Editing a helical minibinder against a CheW-like domain-containing protein

A methionine on a strand of the target, a CheW-like domain-containing protein, is the landmark of this site. Several binder side chains gather around it, with hydrophobic and acidic target residues nearby. The binder is a 79-residue miniprotein. All structures here are computed, and the effect of each edit is inferred from those predictions, not measured.

Target sequence: MSNAIKQSGAYLEIVSFHLGDQEFCIDIMAIREIRGWAPVTPMPHTPPYVLGLINLRGAVIPVIDMACRLGMKMTEPSERAAIIVTDIAGKLVGLLVEQVSDMMTIRGEDLQPAPEIIPEAQRAFCRGIVALEKSMVCFLNLDTVIADELAQAA

Starting binder: SLSVEELARNLYDAFLYNKEQLRAQMRLARESLETEDDAERFISYLKKFAKEDGQYERTRLIIELKYKKYMRIVRAKQQ

Predicted structure:
């Protein structure tokens, strides 16, 4: 009988959140912190999904609207909105989401390949689909989501 | 075995300062906490450590998510 320690890559800890009517998730290992929505400093001449910059303890960090980044309607910030600060390979990017939903453990085998029916543009951001008890959640590929931002934030 | 306080200290330190240990510490907490009292105490210690370390604003929302998660887990164990 295998245990989770012998299969350390067999379990994923995820944080889920809403963008419009859809639910998405990311690996907690990529998260540095989650903070409540606060206004950012706007910057001209950036892509529409870049809301602006924040100063996070001395680091200047771009904040992107995740719904807009994924081709959905821009987020209207509310009391429930949050900024998820992610850290991929030392690059910090804030992700504005409409509402953080849950934190849960899933098994690696619960992550299914994205169906081919999903439009190509959305497949570029999707590592796979997680079937939860009452919902289907898209597991985001942060390397794809953040790569363009890293080029701009440099 | 580790106390609830030690579990909380280890998970808090892993999240902020030793990310390589985070998966292991989250698994250990999931396996070790058995009752709602355990989960309540665990979360209280996380909040205490965050406040003492000056990191509460940084960790507050994560701790709230962990409260929901661990309370759900222990309620399932007690059924």
């Amino acid at each position: 009988m295998s245990n989770a320690i012998k299969q350390s890559g067999a379990y994923l800890e995820i944080v889920s959140f809403h963008l419009g009517d859809q639910e998405f998730c990311i690996d907690i290992m990529a998260i540095r912190e989650i903070r409540g929505w606060a206004p950012v400093t706007p910057m001209p001449h950036t892509p529409p999904y870049v809301l602006g910059l924040i100063n996070l303890r001395g680091a200047v960090i771009p904040v992107i609207d995740m719904a807009c980044r994924l081709g959905m309607k821009m987020t209207e910030p509310s009391e429930r909105a949050a900024i998820i600060v992610t850290d991929i390979a030392g690059k910090l990017v804030g992700l504005l989401v409409e509402q953080v939903s849950d934190m849960m453990t899933i098994r690696g085998e619960d992550l299914q390949p994205a169906p081919e029916i999903i439009p190509e543009a959305q497949r570029a951001f999707c590592r796979g689909i997680v079937a939860l008890e009452k919902s289907m959640v898209c597991f985001l590929n942060l390397d794809t989501v953040i790569a363009d931002e890293l080029a701009q934030a440099a | 075995s580790l106390s609830v306080e030690e579990l909380a200290r280890n998970l808090y330190d892993a999240f902020l300062y030793n990310k390589e240990q985070l998966r292991a510490q989250m698994r250990l907490a999931r396996e070790s906490l058995e009752t709602e009292d355990d989960a309540e105490r665990f979360i209280s210690y996380l909040k205490k450590f965050a406040k003492e370390d000056g990191q509460y604003e940084r960790t507050r929302l994560i701790i709230e998510l962990k409260y929901k998660k661990y309370m759900r887990i222990v309620r399932a164990k007690q059924q």

That methionine is the target's Met103. Binder helix 4 lies along it and the neighboring strand residues, while helix 2 covers the target's Glu13, Ile28 and Met29. Each candidate is made from the best design so far, called the reference, and compared with it. Edited residues always belong to the binder.

1. With Lys68Tyr/Arg72Lys, the binder is expected to bind far less tightly. In the reference, these helix 4 residues hydrogen-bond to the target backbone, Lys68 at Ser101 and Arg72 at Met103, and Arg72 forms a salt bridge with target Asp102. The candidate cannot be placed reliably. Tyrosine removes a charge and lysine offers fewer hydrogen-bonding options than arginine, but either explanation is a guess.

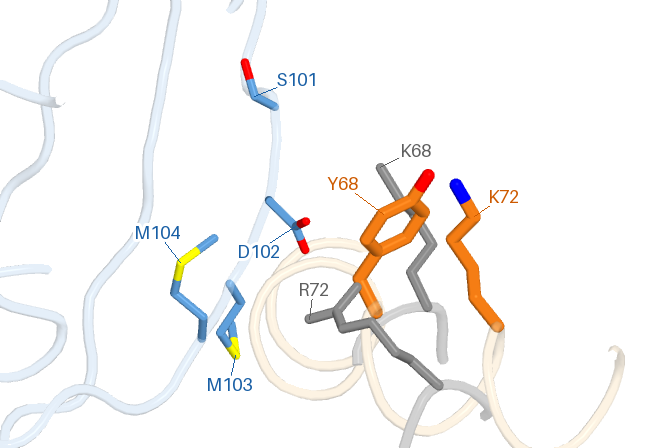
Lys68Tyr/Arg72Lys laid onto the reference pose, with old side chains gray, new ones orange, and target Ser101, Asp102, Met103 and Met104 blue. Each close-up shows one of several predicted models, with close polar atoms joined by dashes; some don't hold up in repeat predictions, and the text doesn't count them.

2. In the Ala24Glu/Glu40Lys candidate, the predicted bond with the target is stronger than in the reference. Neither position 24 on helix 2 nor position 40 on helix 3 keeps steady contact with the target, before or after. Binder Phe15 actually eases off target Ile28, and binder Lys69 loses its hydrogen bond to target Thr105, so the contacts do not explain the gain. Both edits are carried forward in the new reference.

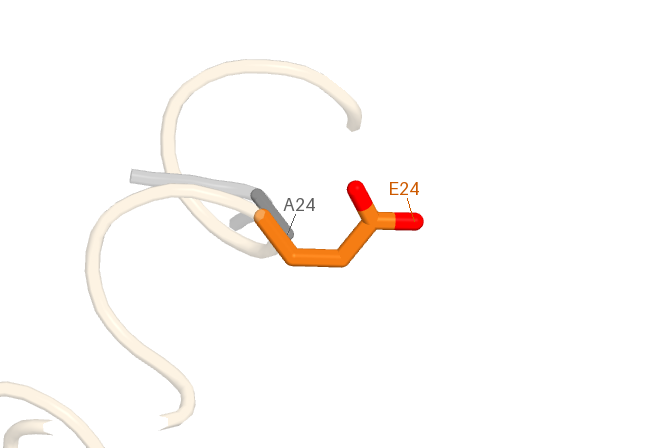
Ala24Glu, with no target residue near enough to be drawn.

3. Edited by Leu22Arg/Arg23His, the binder is predicted to bind much less strongly. Leu22 and Arg23 on helix 2 both rest against the target's Met29, and no dependable binding mode emerges without them. Putting a charge in place of leucine and shortening its neighbor may spoil the cover over that hydrophobic side chain.

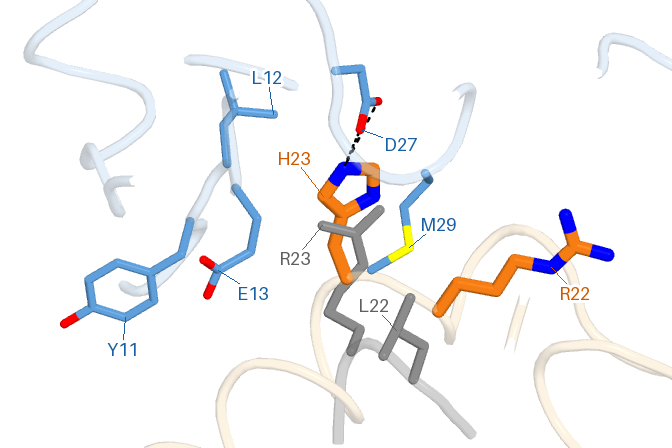
Leu22Arg/Arg23His beside target Tyr11, Leu12, Glu13, Asp27 and Met29.

4. Met26Arg/Ile62Tyr versus the reference: far weaker predicted binding. Met26 on helix 2 lies against target Glu13 and Ile28, and Ile62 on helix 4 against target Ile34 and Met103. The candidate's placement is uncertain. Although arginine could in principle pair with Glu13, a charge and a bulky ring are plausibly hard to fit into this largely nonpolar patch.

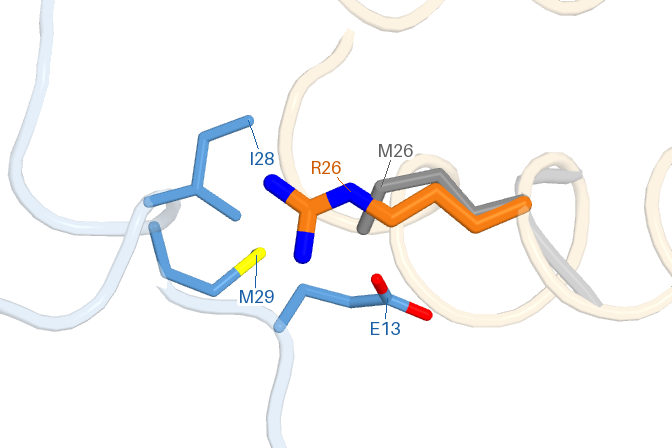
Met26Arg laid onto the reference pose, with target Glu13, Ile28 and Met29.

5. With Phe15Gln/Arg30Leu, the modelled binder holds the target much less firmly. Phe15 on helix 1 only grazes target Ile31 and Arg32, whereas Arg30 on helix 2 forms a salt bridge with target Glu13 and leans on Thr105. The new contacts cannot be read with confidence. Leucine cannot make that salt bridge, which is a reasonable suspect, though the lost aromatic ring may also matter.

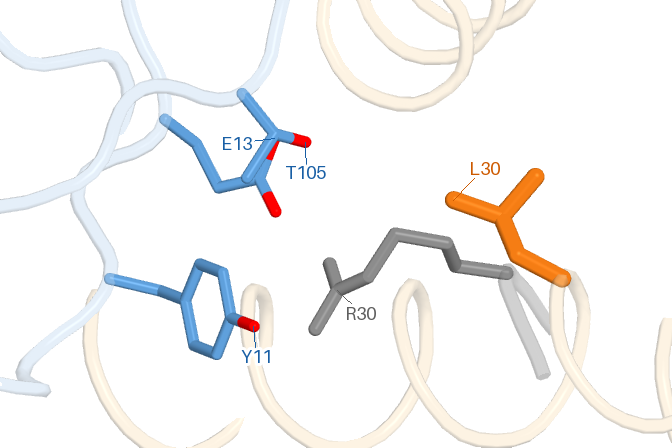
Arg30Leu laid onto the reference pose, with target Tyr11, Glu13 and Thr105.

6. Ile62Leu/Arg72Trp, both on helix 4, is predicted to disfavor binding strongly. The reference has Ile62 against target Ile34 and Met103, and Arg72 bonded to target Asp102 and the Met103 backbone. The candidate settles into no clear position. Leucine keeps the hydrophobicity but moves the branch point, while tryptophan swaps charge for bulk, so shape could be the trouble at either site.

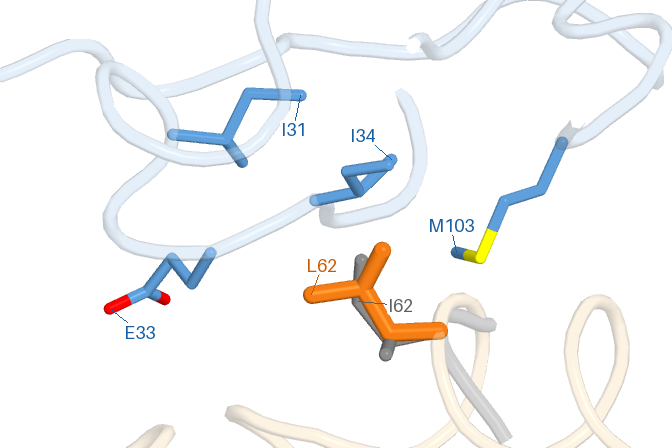
Ile62Leu among target Ile31, Glu33, Ile34 and Met103.

7. With Phe15Met/Met26Gln, the binder is expected to bind less tightly. Met15 loses the light touch that phenylalanine has on target Ile31 and Arg32. Gln26 stays against target Glu13 but leaves Ile28, and binder Ile62 trades target Met103 for Glu33. Glutamine is close to methionine in length, but its amide is probably a poorer partner for isoleucine.

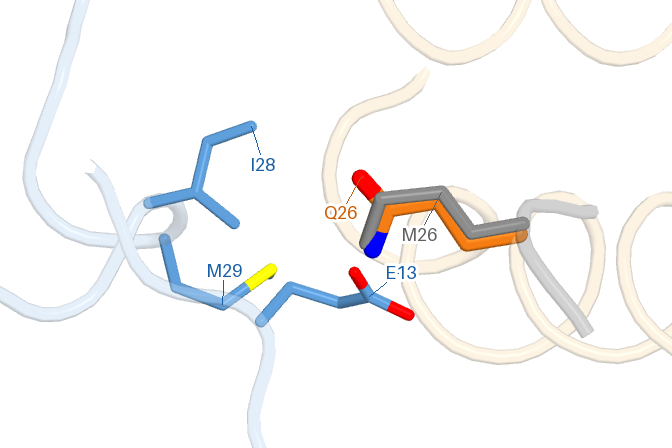
Met26Gln next to target Glu13, Ile28 and Met29.

8. In the Ile62Met/Arg72Glu candidate, the computed bond is about as strong as in the reference, which stays unchanged. Met62 keeps target Ile34 and Met103 and also reaches Ile28. Glu72 gives up arginine's bonds and puts a like charge near target Asp102. However, binder Lys68 now pairs with Asp102, and binder Arg30 and Lys69 hydrogen-bond to target Thr105. Gains and losses may cancel, and in this setting Arg72 is replaceable.

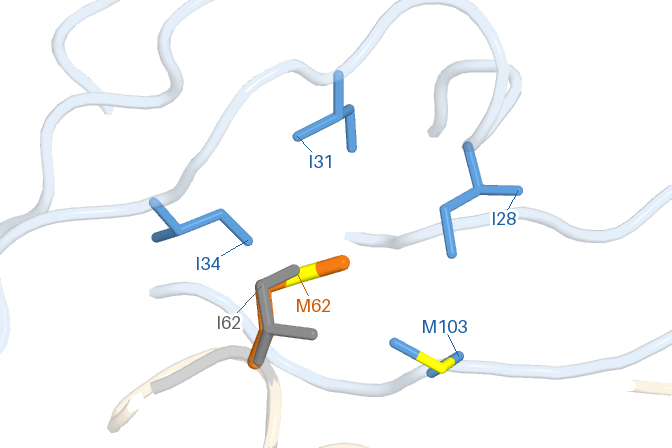
Ile62Met with target Ile28, Ile31, Ile34 and Met103.

9. Edited by Met26Phe/Leu61Tyr, the binder is predicted to bind less strongly. Phe26 keeps target Glu13 and Ile28 and adds Met103. On helix 4, Tyr61 keeps leucine's target partners, Ile34 and Arg35, and adds Ala82 and Val100. Even the contacts lost in candidate 2 return. None of this accounts for the decline, and it warns against equating more contact with better fit.

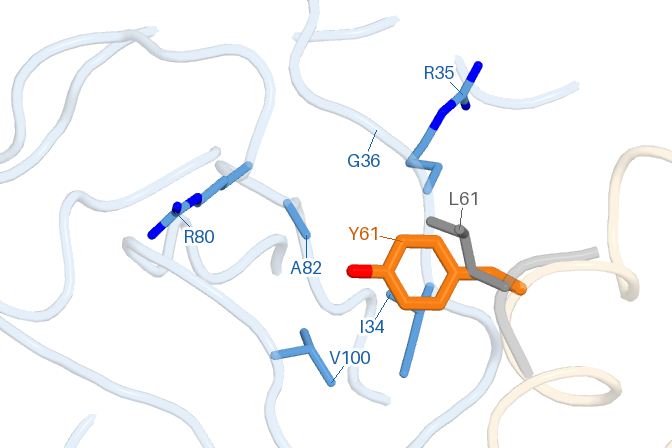
Leu61Tyr near target Ile34, Arg35, Ala82 and Val100.

10. Leu22Ala/Arg72Leu versus the reference: much weaker in the prediction. There is no trustworthy arrangement to inspect. Alanine removes most of the side chain that meets target Met29, and leucine cannot reproduce arginine's bonds to target Asp102 and Met103. Since candidate 8 manages without Arg72, suspicion leans toward position 22, although this pair does not isolate it.

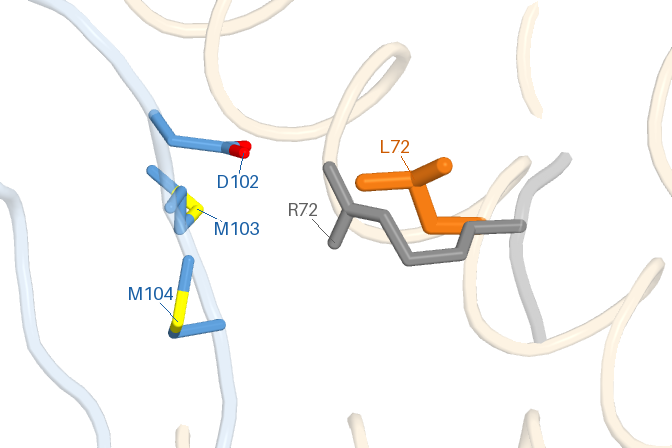
Arg72Leu laid onto the reference pose, with target Asp102, Met103 and Met104.

11. With Arg30Asn/Arg72Asp, the modelled binder holds the target less firmly. Asn30 hydrogen-bonds to target Glu13 and Thr105, but the salt bridge is gone. Asp72 has no lasting contact, and binder Lys68 takes over the pairing with target Asp102 while releasing the Ser101 backbone. Neutral hydrogen bonds may be an incomplete substitute for a positive charge beside Glu13.

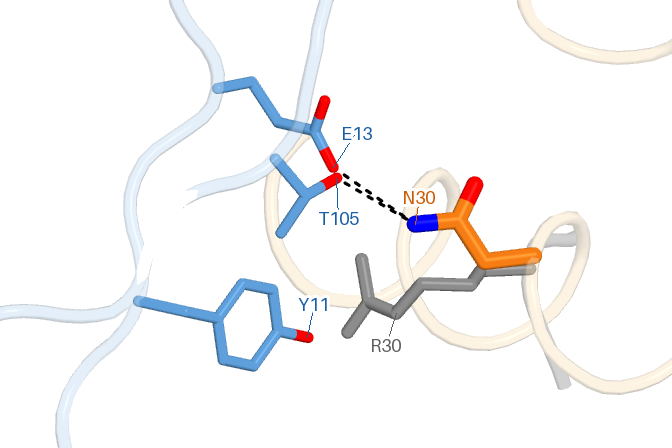
Arg30Asn facing target Tyr11, Glu13 and Thr105.

12. Arg58Glu/Lys68Arg, within the binding face of helix 4, is computed to disfavor binding heavily. Arg58 forms a salt bridge with target Glu33 despite sitting near the target's positive Arg32 and Arg57. Glu58 pairs with Arg57 instead but still lies against Glu33, while Arg68 retains the bond to the target's Ser101 backbone. Perhaps Glu33 is the more valuable partner, though a cost from Arg68 cannot be excluded.

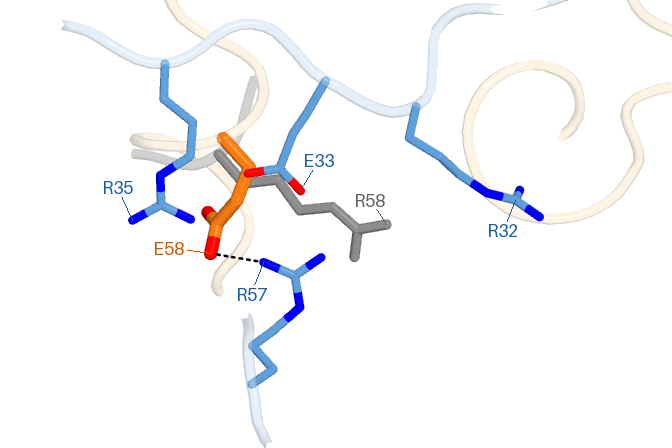
Arg58Glu amid target Arg32, Glu33, Arg35 and Arg57.

13. With Leu22Phe/Lys69Glu, the binder is expected to bind far less tightly. Phe22 keeps target Met29 and adds Ile28. On helix 4, Lys69 pairs with target Glu13 and lies along Met103, whereas Glu69 does neither, though it hydrogen-bonds to target Thr105. Turning an attraction to Glu13 into a repulsion is a likely contributor.

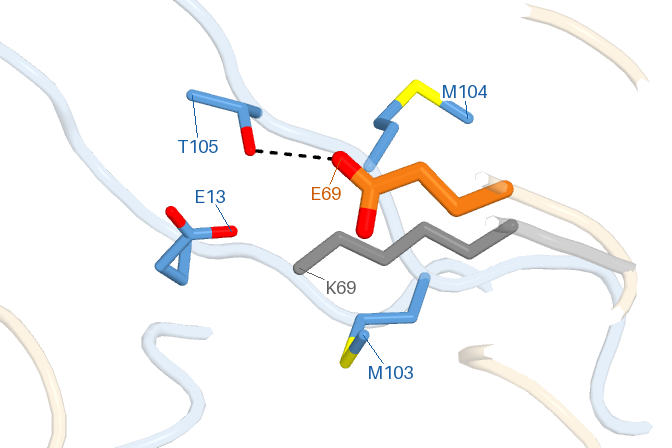
Lys69Glu beside target Glu13, Met103, Met104 and Thr105.

14. In the Arg23Asp/Lys69Ile candidate, the predicted bond is far weaker than in the reference. The edits remove Arg23, which covers target Met29, and Lys69, which engages target Glu13 and Met103. Where the binder then sits is unresolved. Losing positive charges and adding a negative one probably suits this surface poorly, given the target's Glu13 and Asp27.

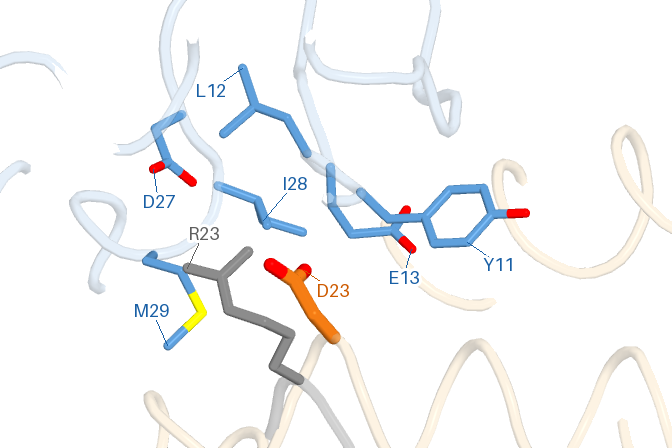
Arg23Asp laid onto the reference pose, with target Glu13, Asp27, Ile28 and Met29.

15. Edited by Arg23Met/Leu65Met, the binder is predicted to bind much less strongly. Met23 keeps target Met29 and spreads onto Tyr11, Leu12 and Glu13. On helix 4, Met65 keeps leucine's contacts with target Val100, Asp102 and Met103 and adds Val15. Binder Ile62 shifts from target Met103 to Glu33, as in candidate 7. That shift or the lost charge may matter, but the contacts hardly explain so large a drop.

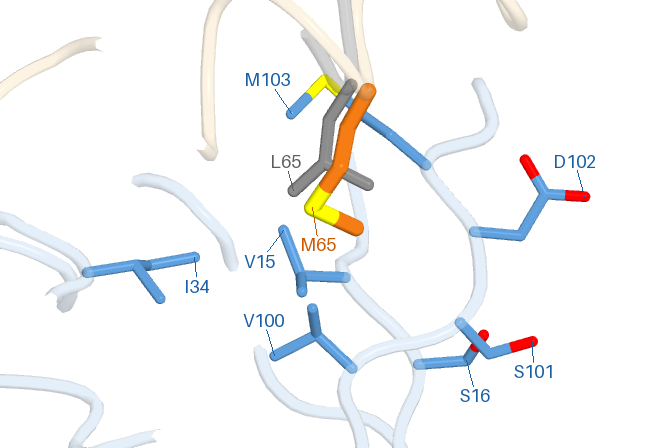
Leu65Met with target Val15, Val100, Asp102 and Met103.

16. Met26Lys/Leu65Ile versus the reference: far weaker computed binding. Met26 normally meets target Glu13 and Ile28, and Leu65 meets target Val100, Asp102 and Met103, but this candidate yields no reliable complex. Lysine brings charge beside a hydrophobic patch, as arginine does in candidate 4, and beta-branched isoleucine may fit the helix and the target less comfortably than leucine.

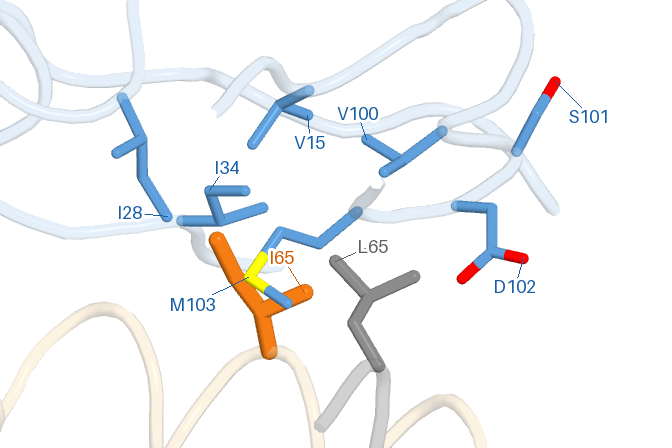
Leu65Ile near target Val15, Ile34, Val100, Asp102 and Met103.

17. With Gln21Phe/Lys66Met, the modelled binder holds the target more firmly. Position 21 on helix 2 has no steady target contact with either side chain. On helix 4, Met66 lies against target Met103 as lysine does, but without the charge. Binder Leu22 now reaches target Ile28, binder Met26 reaches target Met103, and binder Arg30 hydrogen-bonds to target Thr105. This suggests a snugger hydrophobic cluster, to which either edit could contribute. Both enter the new reference.

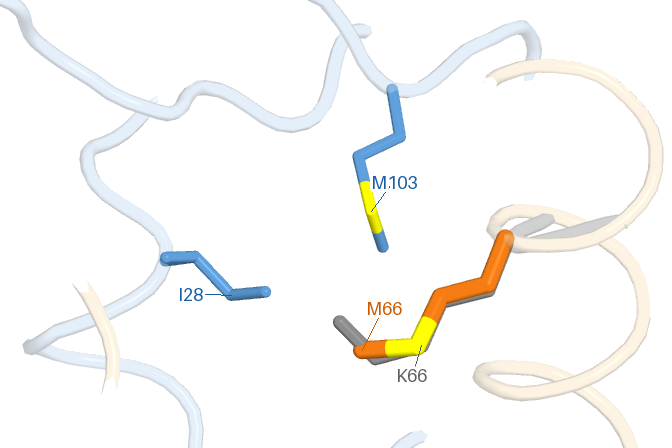
Lys66Met beside target Ile28 and Met103.

18. Lys19Tyr/Lys69Trp, within the binding region, is predicted to disfavor binding. On helix 2, Tyr19 keeps lysine's contact with target Met29 and its hydrogen bond to the Ile31 backbone, and also bonds to the Ile28 backbone. Trp69 lies across target Met103, Met104 and Thr105 but forfeits the Glu13 salt bridge and Thr105 hydrogen bond. Although binder Arg23 picks up Glu13, binder Leu22 leaves target Ile28, and binder Met26 and Ile62 leave Met103. The larger rings may be wedging the cluster open.

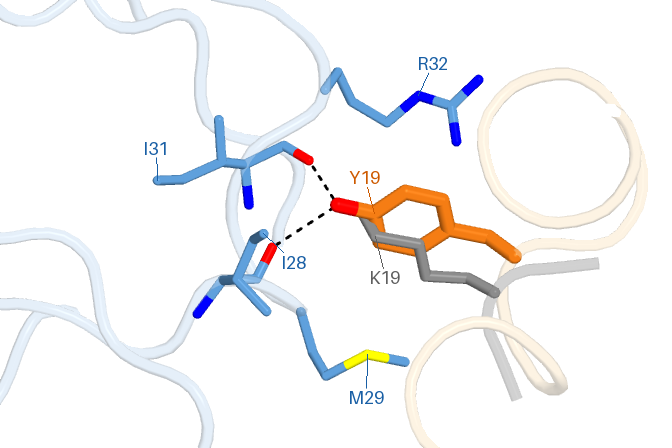
Lys19Tyr with target Ile28, Met29, Ile31 and Arg32.

The best design overall is candidate 17, which carries Gln21Phe/Ala24Glu/Glu40Lys/Lys66Met and is predicted to bind far better than the starting binder.

Final binder: SLSVEELARNLYDAFLYNKEFLREQMRLARESLETEDDAKRFISYLKKFAKEDGQYERTRLIIELMYKKYMRIVRAKQQ

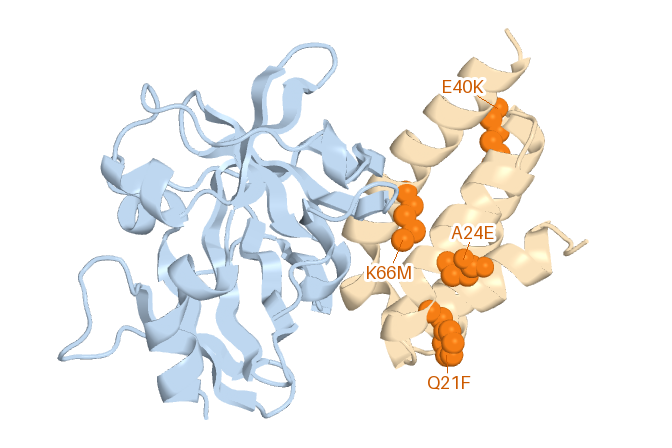
The whole final complex, with the target pale blue, the binder pale orange and the side chains that differ from the start as orange spheres.

The predictions favor a hydrophobic center over the target's Ile28, Met29, Ile34, Val100 and Met103. Binder Leu22, Met26, Leu61, Ile62, Leu65 and Met66 supply it with nonaromatic side chains, with Phe15 alongside. Methionine at 62 is tolerated in the one pairing tried. Binder Phe21, Glu24 and Lys40 come with the predicted gains despite having no steady target contact, so positions outside the interface deserve attention too.

Around that center, the predictions favor long, positive binder side chains: Arg30 and Lys69 for target Glu13 and Thr105, Arg23 for target Asp27 and Met29, and Arg58 for target Glu33. Binder Lys19 and Lys68 hydrogen-bond to the target backbone, while Arg72, opposite target Asp102, appears more negotiable. Because the edits all come in pairs, each single-position preference remains an inference. On that footing, avoid charged or polar residues at binder positions 22 and 26, acids at 23, 58 and 69, and new aromatic bulk in the center, and do not assume that a conservative swap at 62 or 65 is harmless.